# Nanobody variants against a bacterial leucyl/phenylalanyl transferase

The target is leucyl/phenylalanyl-tRNA--protein transferase from Bacteroidota. The site spans several loops, strands and part of a helix, and combines aromatic and aliphatic side chains with a number of charged ones.

Target sequence: MPYRLNPNTLDFPPVQYADEDGLLAVGGDLSEERIIKAYKNGIFPWYSDYSPILWWSPDPRFVILPNNFKFAKSLRPILRKQEFKVTFNKAFERVMQHCKMAYRPDQEGTWITSEMQQAFINLHYQGFAHSVEVWKNDKLVGGLYGEIVGTCFFGESMFALENNASKVGFVVLMKNLLANGFEMIDCQVFTEHLSRFGADMIPREEFIERLEKGKEKIFDKENFEKNFNDSAEFIL

Starting nanobody: QLQLVESGGGLVQAGGSMRLSCAASRNNGAYIRGWHRQAPGKQRELVAKILGFFVYYADSVKGRFTISRDNTKNTVYLQMNSLKVEDTAVYYCAAHGPPWGDDYWGQGTQVTVSS

Folding the sequences together gives this model.
């Protein structure tokens, strides 16, 4: 049985208490302080409309390490054309809404609840959650969002309304993260899409070790935003 | 690669039982695992899903169907009891990842319930 969170504290059990699926704890709330503490300890919330809040720390953990990042050669001409403009933190609420409302014909309901949506919007305005926007002809055609702890980026979700839009946004983001000394991109669980960008499994112990080391560095949000670069010369 | 493979379908008499299996090619415990079905001329509909220890069933199958999993085999089961002709469909297993993750589908297995 997973650990039941004490509603009167922000404490999480050690990540080693997670079961073989990576389920660590049940309950708590989606307060900004609890979510921040969770990510800082390598824990993320993921649940459905029909369950309580569930907290996870998988072993192994799926990550992109800087030396393993790659992207398909077929994306290079698309990046070179620069028909997509990519921005950072310009439209978080719109990116979040598109990720929440992404239609899948064979799914009912949404995996991003209204409570999750509001929690991450609040975290964005606190400087914890961040978005990437992909524009074409001044229209938002793709994006993604995630969180930053030190030199670690935690990917949450992405959407694309045009072919390759989210891939372009992801590559631009990755190039900027790596150029700014980021050391790990957390992808949480195996994802075939992200394996093509160089994601692979590492032991949870190694993931936690890298996260703890990365926390020693402070993310300079204003400088990262000021210098965010989507030019083909920088990306390629 | 994450692949989902259904098995266990076939022909069964009304009132009978059948167990479907869905094997995954790798561990995906944080994925919502589930079963959908598509009857001839109808849209695909959710039948049951499981995340951790928590399950959901469509109203049309409650009390008759049970979803379960065996993580040592990366396999999810659908035990179908008291089958009705209306349960005739192609049954697809699915895995839906955290919002950053992908969706995966099996090839489908036919279940035919005869009167």
């Amino acid at each position: 049985m997973p650990y039941r969170l004490n509603p009167n504290t922000l404490d999480f059990p050690p990540v080693q208490y997670a079961d073989e699926d990576g389920l660590l704890a049940v309950g708590g709330d989606l307060s900004e302080e609890r979510i921040i503490k969770a990510y800082k300890n390598g824990i993320f919330p993921w649940y459905s409309d029909y369950s309580p809040i569930l907290w996870w720390s998988p072993d192994p953990r799926f990550v992109i390490l800087p030396n393993n990042f790659k992207f398909a050669k077929s994306l290079r001409p698309i990046l070179r054309k620069q028909e997509f403009k990519v921005t950072f933190n310009k439209a978080f609420e719109r990116v979040m809404q598109h990720c929440k409302m992404a239609y899948r014909p064979d799914q009912e309901g949404t995996w991003i609840t209204s409570e999750m949506q509001q929690a991450f919007i609040n975290l964005h305005y606190q400087g914890f959650a961040h978005s990437v926007e992909v524009w074409k002809n001044d229209k938002l055609v793709g994006g993604l969002y995630g969180e930053i702890v030190g030199t670690c980026f935690f990917g949450e979700s992405m959407f694309a309304l045009e072919n390759n839009a989210s891939k372009v946004g992801f590559v631009v983001l990755m190039k900027n993260l790596l150029a700014n000394g980021f050391e790990m991109i957390d992808c949480q669980v195996f994802t075939e899409h992200l394996s093509r960008f160089g994601a692979d499994m590492i032991p949870r112990e190694e993931f936690i070790e890298r996260l703890e080391k990365g926390k020693e560095k402070i993310f300079d949000k204003e400088n990262f935003e000021k210098n965010f670069n989507d030019s083909a010369e920088f990306i390629l | 690669q994450l692949q989902l493979v259904e098995s266990g379908g076939g022909l069964v008499q009304a009132g009978g039982s059948m167990r479907l299996s869905c094997a995954a090619s790798r561990n995906n415990g944080a994925y919502i695992r589930g079963w959908h079905r598509q009857a001839p001329g109808k849209q695909r509909e959710l039948v049951a899903k499981i995340l951790g220890f928590f399950v959901y069933y469509a109203d049309s199958v409650k009390g008759r169907f049970t979803i379960s999993r065996d993580n040592t085999k990366n396999t999810v089961y659908l035990q179908m009891n008291s089958l009705k002709v209306e349960d005739t469909a192609v049954y697809y297993c699915a895995a839906h990842g955290p919002p950053w993750g992908d969706d995966y589908w099996g090839q489908g297995t036919q279940v035919t319930v005869s009167s």

All structures here are predictions, and each verdict on binding is computed from the modelled interface rather than measured. Residues are numbered sequentially along each chain, without an antibody numbering scheme.

In the starting model, the nanobody's CDR1 loop lies against target Trp46, Trp56, Val189 and Phe190. CDR2 covers the target stretch from Tyr47 to Leu54, while CDR3 reaches target Gly155 to Met158 and the region around Glu192. Each round mutates the incumbent, the best design so far, and is judged against it.

## CDR1 and CDR3 around target Trp46

Round 1 combines Ala30→Asp and Gly101→Ile, which together are predicted to impair binding severely. In the incumbent, Ala30 rests against target Trp56 and hydrogen-bonds through its backbone to target Trp46, while Gly101 only grazes target Thr191. The variant cannot be placed reliably on the target. A charge beside aromatic rings or bulk in place of glycine could each be responsible.

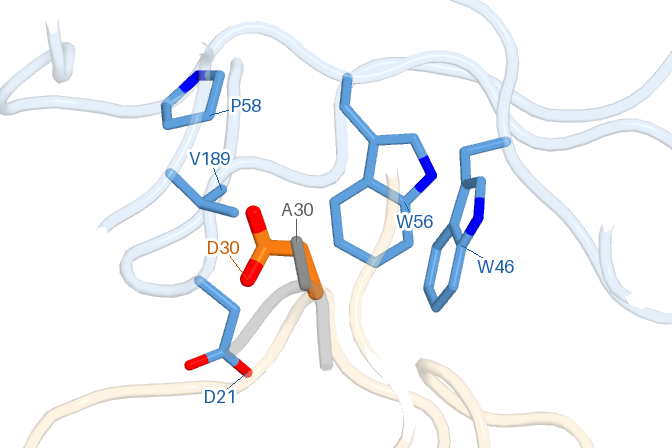
Binder Ala30→Asp, with the old side chain in gray, the new one in orange, and target residues including Trp46 and Trp56 in blue. In every panel, a dashed line is a polar contact in that particular model; the text follows the consensus of the predictions, so the two can differ.

Round 2 tests Pro98→Ile, a mutation expected to reduce affinity. Proline contacts target Trp46 and Val189, whereas isoleucine keeps Trp46 and trades Val189 for Trp56. Some contacts form elsewhere, but binder Leu2 and Arg26 leave target Phe190, and binder Ala30 loses its hydrogen bond. The rigid proline may hold CDR3 in a shape that also seats its neighbours.

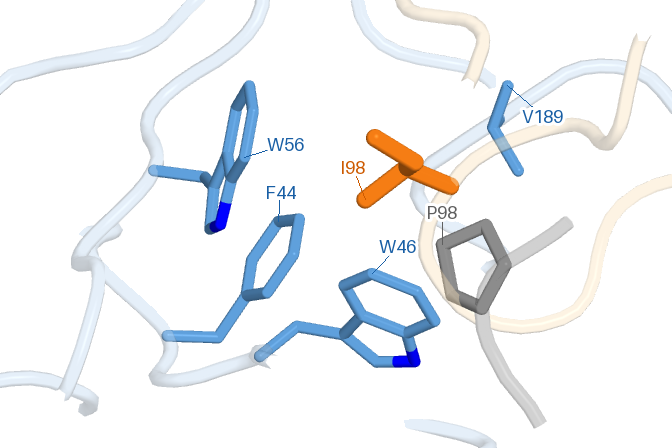
Binder Pro98→Ile with target Phe44, Trp46, Trp56 and Val189.

Round 3 pairs Pro98→Trp with Tyr104→Arg, and predicted affinity falls sharply. The tryptophan meets target Trp46, Trp111 and Met116. The arginine forms a salt bridge with target Glu192, replacing the tyrosine's packing and its hydrogen bond to that residue's backbone. Binder Ala30 again loses its hydrogen bond, which fits a structural role for proline, although the two mutations' effects cannot be separated.

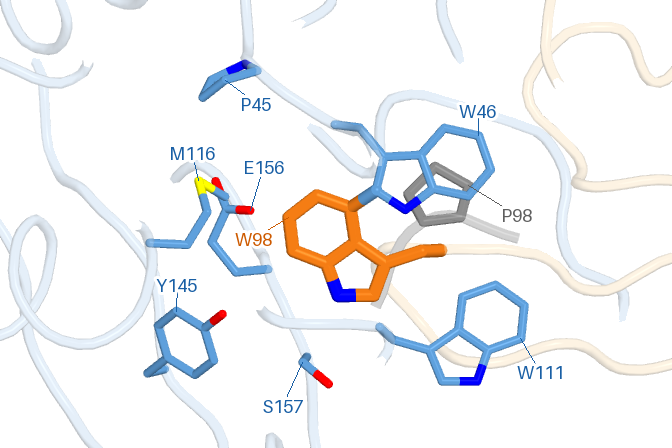
Binder Pro98→Trp among target residues including Trp46, Trp111 and Met116.

In round 4, His96→Glu and Gly97→Tyr are predicted to impair binding greatly. Before mutation, His96 packs against and hydrogen-bonds to target Gln107, and Gly97 makes only marginal contact with target Trp46. The variant yields no dependable model of the complex, so contacts cannot explain the result.

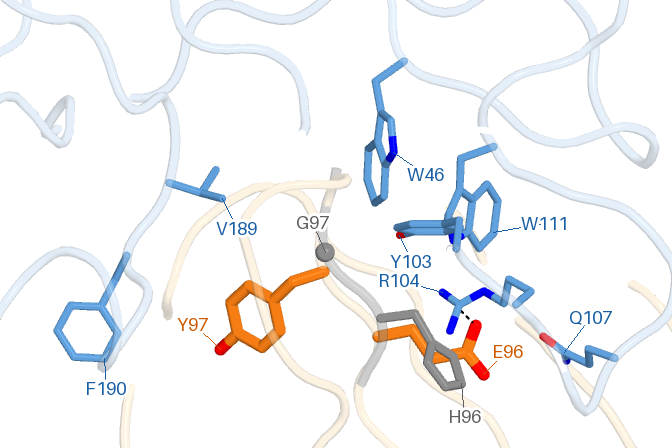
Binder His96→Glu and Gly97→Tyr near target Trp46, Gln107, Trp111 and Val189.

Round 5 takes Gly97→Tyr alone, and it is predicted to improve binding. The new ring lies against target Trp46 and Val189, plausibly covering hydrophobic surface that glycine leaves open. Nearby, binder Pro98 gains target Trp111 and binder Trp100 hydrogen-bonds to the backbone of target Cys187, though a few other contacts lapse. This variant becomes the incumbent, and it shows that tyrosine by itself does not account for round 4.

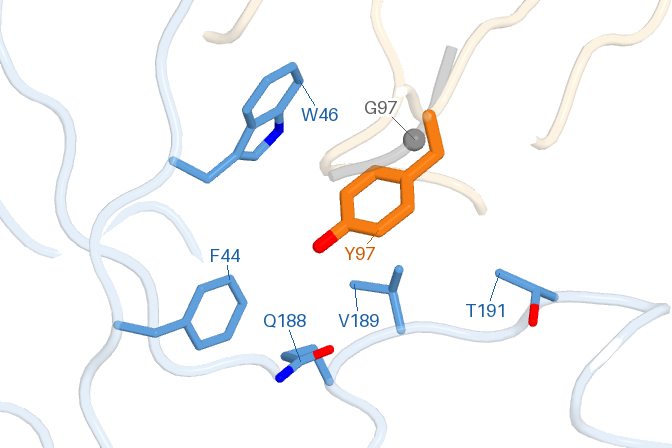
Binder Gly97→Tyr beside target Trp46, Gln188 and Val189.

## The target's Tyr50 loop and Val189 to Glu192 segment

Round 6 introduces Tyr56→Phe and Asp102→Glu, a pair expected to enhance affinity. Phenylalanine preserves the contact with target Tyr50, so the hydroxyl appears dispensable. Glutamate touches target Thr191 as aspartate does in the incumbent, and adds a hydrogen bond to the backbone of target Glu192, perhaps through its longer reach. Neither mutation is tested alone, and both are carried forward.

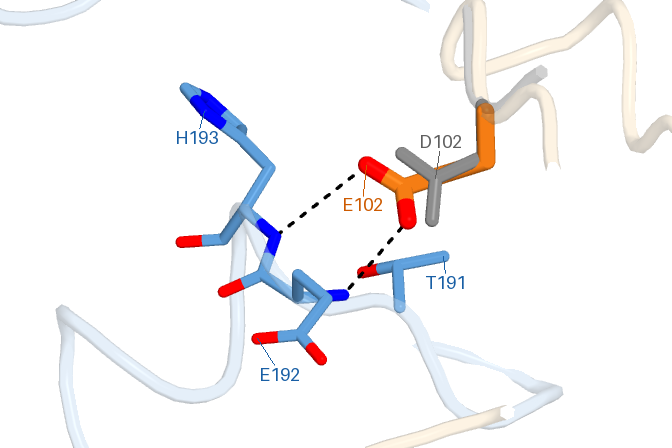
Binder Asp102→Glu with target Thr191, Glu192 and His193.

With Leu51→Phe and Phe54→Met in round 7, a large loss of affinity is expected. The incumbent's Leu51 nestles among target Trp46, Tyr47, Leu54 and Trp56, and its Phe54 covers target Val26, Tyr50, Ser51, Pro52 and Leu54. The variant's position on the target is uncertain. A ring may crowd the space that leucine fills, or flexible methionine may substitute poorly for a flat aromatic face.

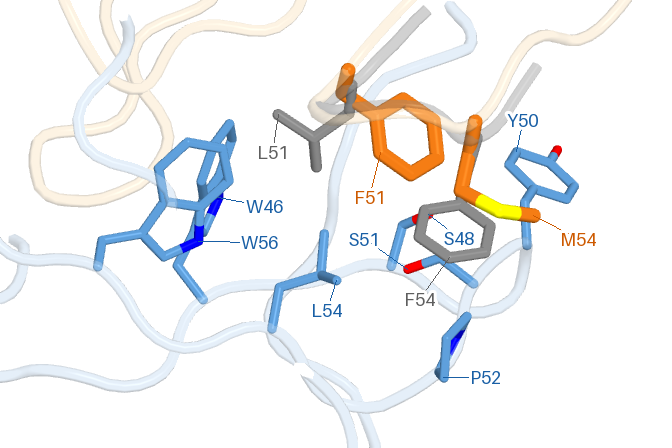
Binder Leu51→Phe and Phe54→Met near target Trp46, Tyr50, Pro52, Leu54 and Trp56.

Round 8 makes the single mutation Tyr31→Phe, which is predicted to impair binding strongly. Tyrosine contacts target Val189 and hydrogen-bonds to the backbone of target Phe190. Phenylalanine keeps Val189 and adds target Trp46 and Trp56, but that bond disappears, as do hydrogen bonds from binder Asn27 and Ala30. The hydroxyl probably helps position CDR1 in a way that extra hydrophobic contact cannot replace.

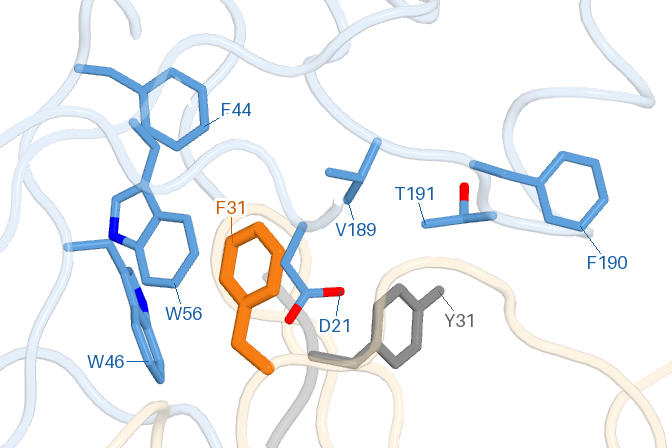
Binder Tyr31→Phe among target Trp46, Trp56, Val189 and Phe190.

Round 9 brings Ile50→Tyr together with Tyr97→Arg and is expected to reduce affinity substantially. Binder Ile50 scarcely reaches the target's Tyr50, whereas binder Tyr97 sits on target Trp46 and Val189. No reliable arrangement emerges for the variant. Arginine seems ill suited to that hydrophobic surface, but the larger residue at binder position 50 could also disturb CDR2.

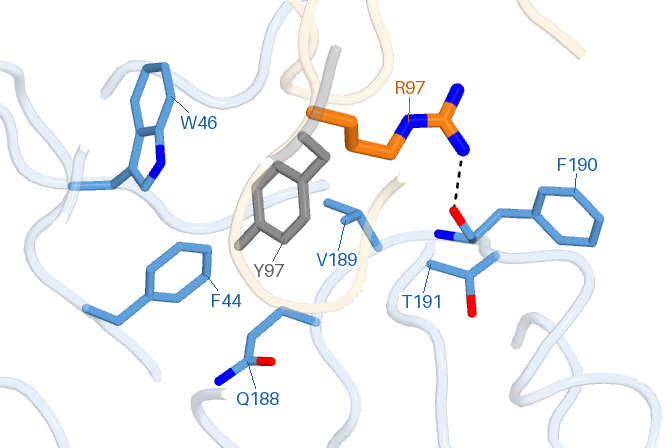
Binder Tyr97→Arg near target Phe44, Trp46 and Val189.

In round 10, Asn28→Leu and Val55→Ala are predicted to improve binding. Neither residue at position 28 contacts the target consistently, and position 55 only brushes target Tyr50 before and after, so their own contacts do not explain the gain. The effect may be indirect: binder Leu2 now meets target Phe190 and hydrogen-bonds to Glu192, and binder Trp100 recovers the bond to target Cys187 lost in round 6. Both mutations join the incumbent.

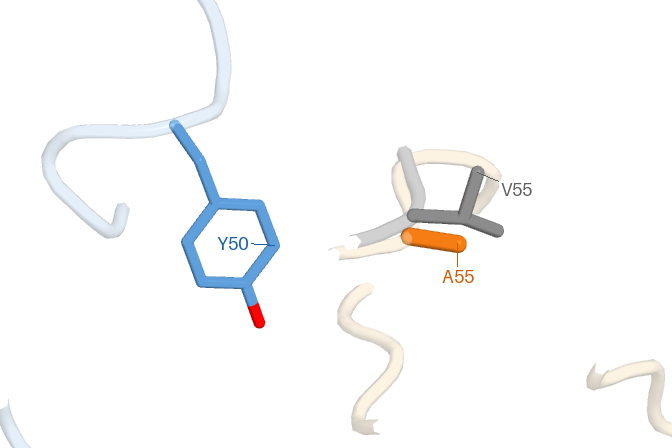
Binder Val55→Ala beside target Tyr50.

Round 11 tests Leu51→Tyr, and predicted affinity drops steeply. Tyrosine retains target Tyr47 and Leu54 and forms hydrogen bonds to target Ser48 and Ser51, but gives up leucine's contacts with target Trp46 and Trp56. The polar bonds apparently do not compensate. Together with round 7, this suggests that a compact aliphatic side chain fits here better than a ring.

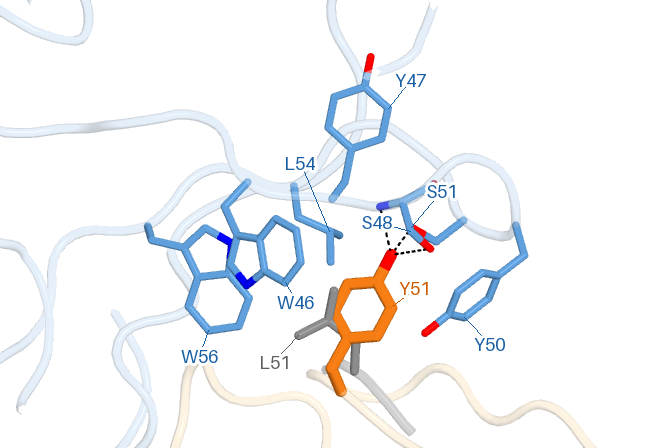
Binder Leu51→Tyr with target Trp46, Tyr47, Ser48, Ser51 and Trp56.

## Along CDR3 and the edge of CDR2

Round 12 applies His96→Glu alone, with no appreciable change in predicted binding. In this incumbent, histidine leans on target Asp106, while glutamate has no persistent partner, so that contact seems to matter little. The variant contains both mutations of round 4 without the large penalty, which suggests that their effect depends on the surrounding sequence. The incumbent keeps histidine.

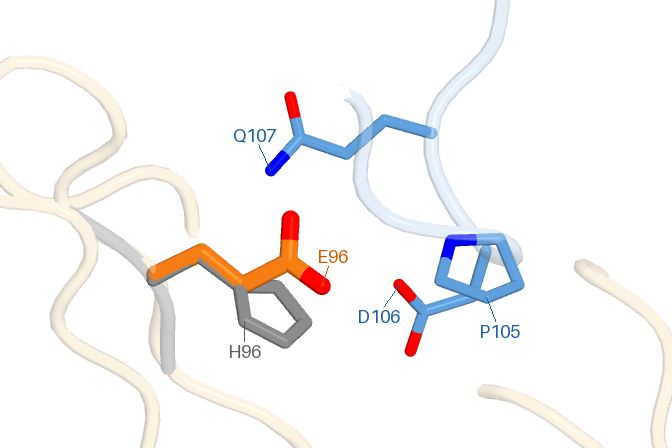
Binder His96→Glu near target Pro105, Asp106 and Gln107.

Phe56→Arg, in round 13, is expected to leave affinity about the same. Arginine lies against target Tyr50, as phenylalanine and tyrosine do at this position. Its long chain and flat charged group can plausibly stand in for a ring. The mutation is not adopted.

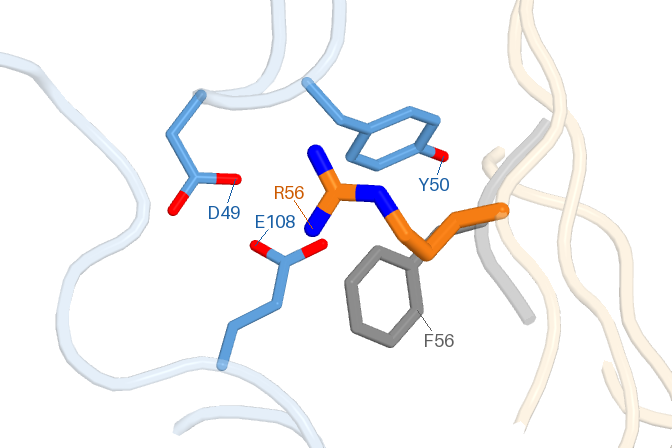
Binder Phe56→Arg with target Asp49, Tyr50 and Glu108.

Round 14 combines Phe54→Val and Trp100→Lys, and predicted binding is essentially unchanged. Valine keeps target Tyr50 and Ser51 but loses Pro52 and Leu54. Lysine preserves tryptophan's packing against target Glu156, Thr191 and Leu194 and its hydrogen bond to Gln188. It gives up target Ser157, Met158 and Cys187 while bonding to the backbones of Gly155 and Glu156. These new bonds may offset the lost packing, and the incumbent stands.

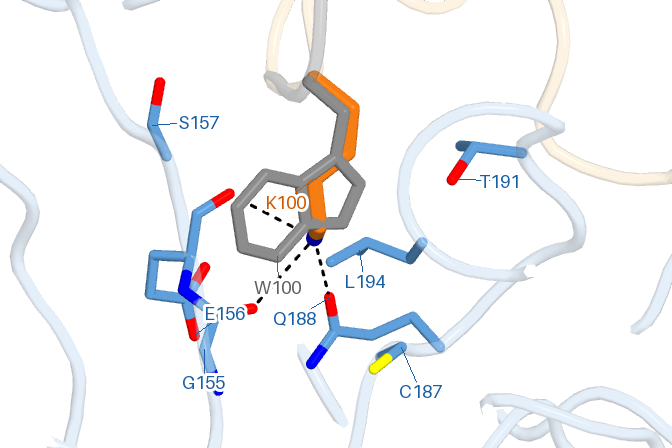
Binder Trp100→Lys among target Gly155, Glu156, Gln188 and Leu194.

In round 15, Tyr97→Ile and Glu102→Thr are expected to reduce affinity greatly. Isoleucine loses the ring's contacts with target Trp46 and Val189 and only skims Trp111 and Thr191. Threonine keeps neither glutamate's packing on target Thr191 nor its bond to Glu192. Both replacements may be too short to reach these partners, though their separate contributions are unknown.

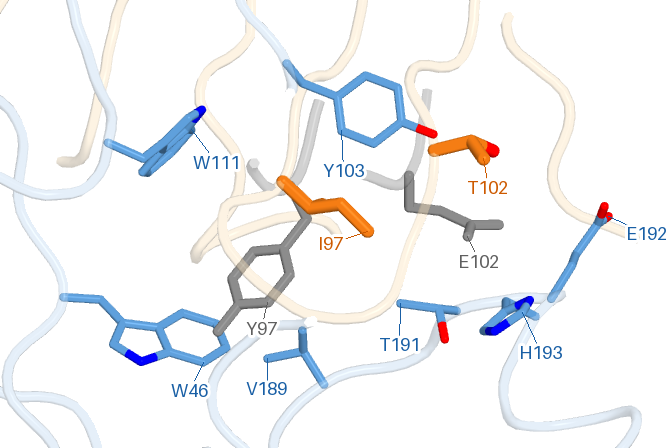
Binder Tyr97→Ile and Glu102→Thr near target Trp46, Val189, Thr191 and Glu192.

## The interface as a whole

The best design is the incumbent from round 10, which carries Asn28→Leu, Val55→Ala, Tyr56→Phe, Gly97→Tyr and Asp102→Glu. Its interface is modelled with confidence, and it is predicted to bind far better than the starting nanobody.

Final sequence: QLQLVESGGGLVQAGGSMRLSCAASRNLGAYIRGWHRQAPGKQRELVAKILGFFAFYADSVKGRFTISRDNTKNTVYLQMNSLKVEDTAVYYCAAHYPPWGEDYWGQGTQVTVSS

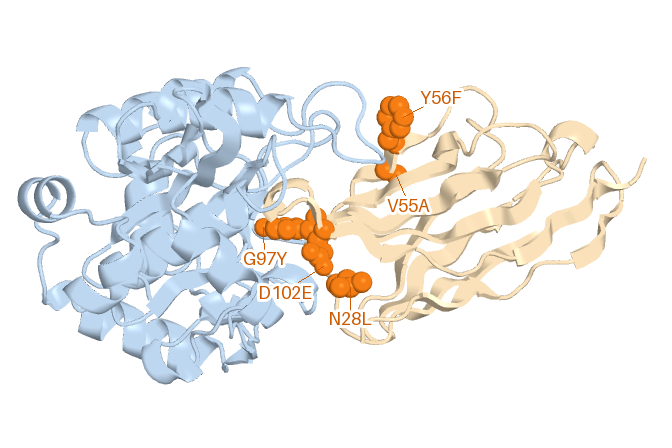
The final complex, with the target in pale blue, the binder in pale orange and side chains that differ from the start as orange spheres.

The predictions favor a binder that covers the hydrophobic surface around target Trp46, Trp56 and Val189 with closely fitting side chains. Single mutations give the clearest support for four binder residues: Tyr97 for its broad ring, Pro98 probably for loop shape, Leu51 for compact packing, and Tyr31 for its hydrogen bond to the target backbone. Paired mutations give less direct support for Glu102, Leu28 and Ala55, and for keeping the small Ala30 and Gly101.

Other binder positions allow more freedom. Position 56 accepts an aromatic ring or arginine against target Tyr50, position 96 tolerates glutamate in the final background, and Val54 with Lys100 is predicted to serve about as well as Phe54 with Trp100.

The predictions argue against an aromatic residue at binder position 51, replacement of Pro98 and removal of the Tyr31 hydroxyl, and less directly against arginine or isoleucine at 97. Extra contacts alone are a poor guide: several variants gain them while giving up established ones around target Trp46 and Phe190, and are expected to bind more weakly.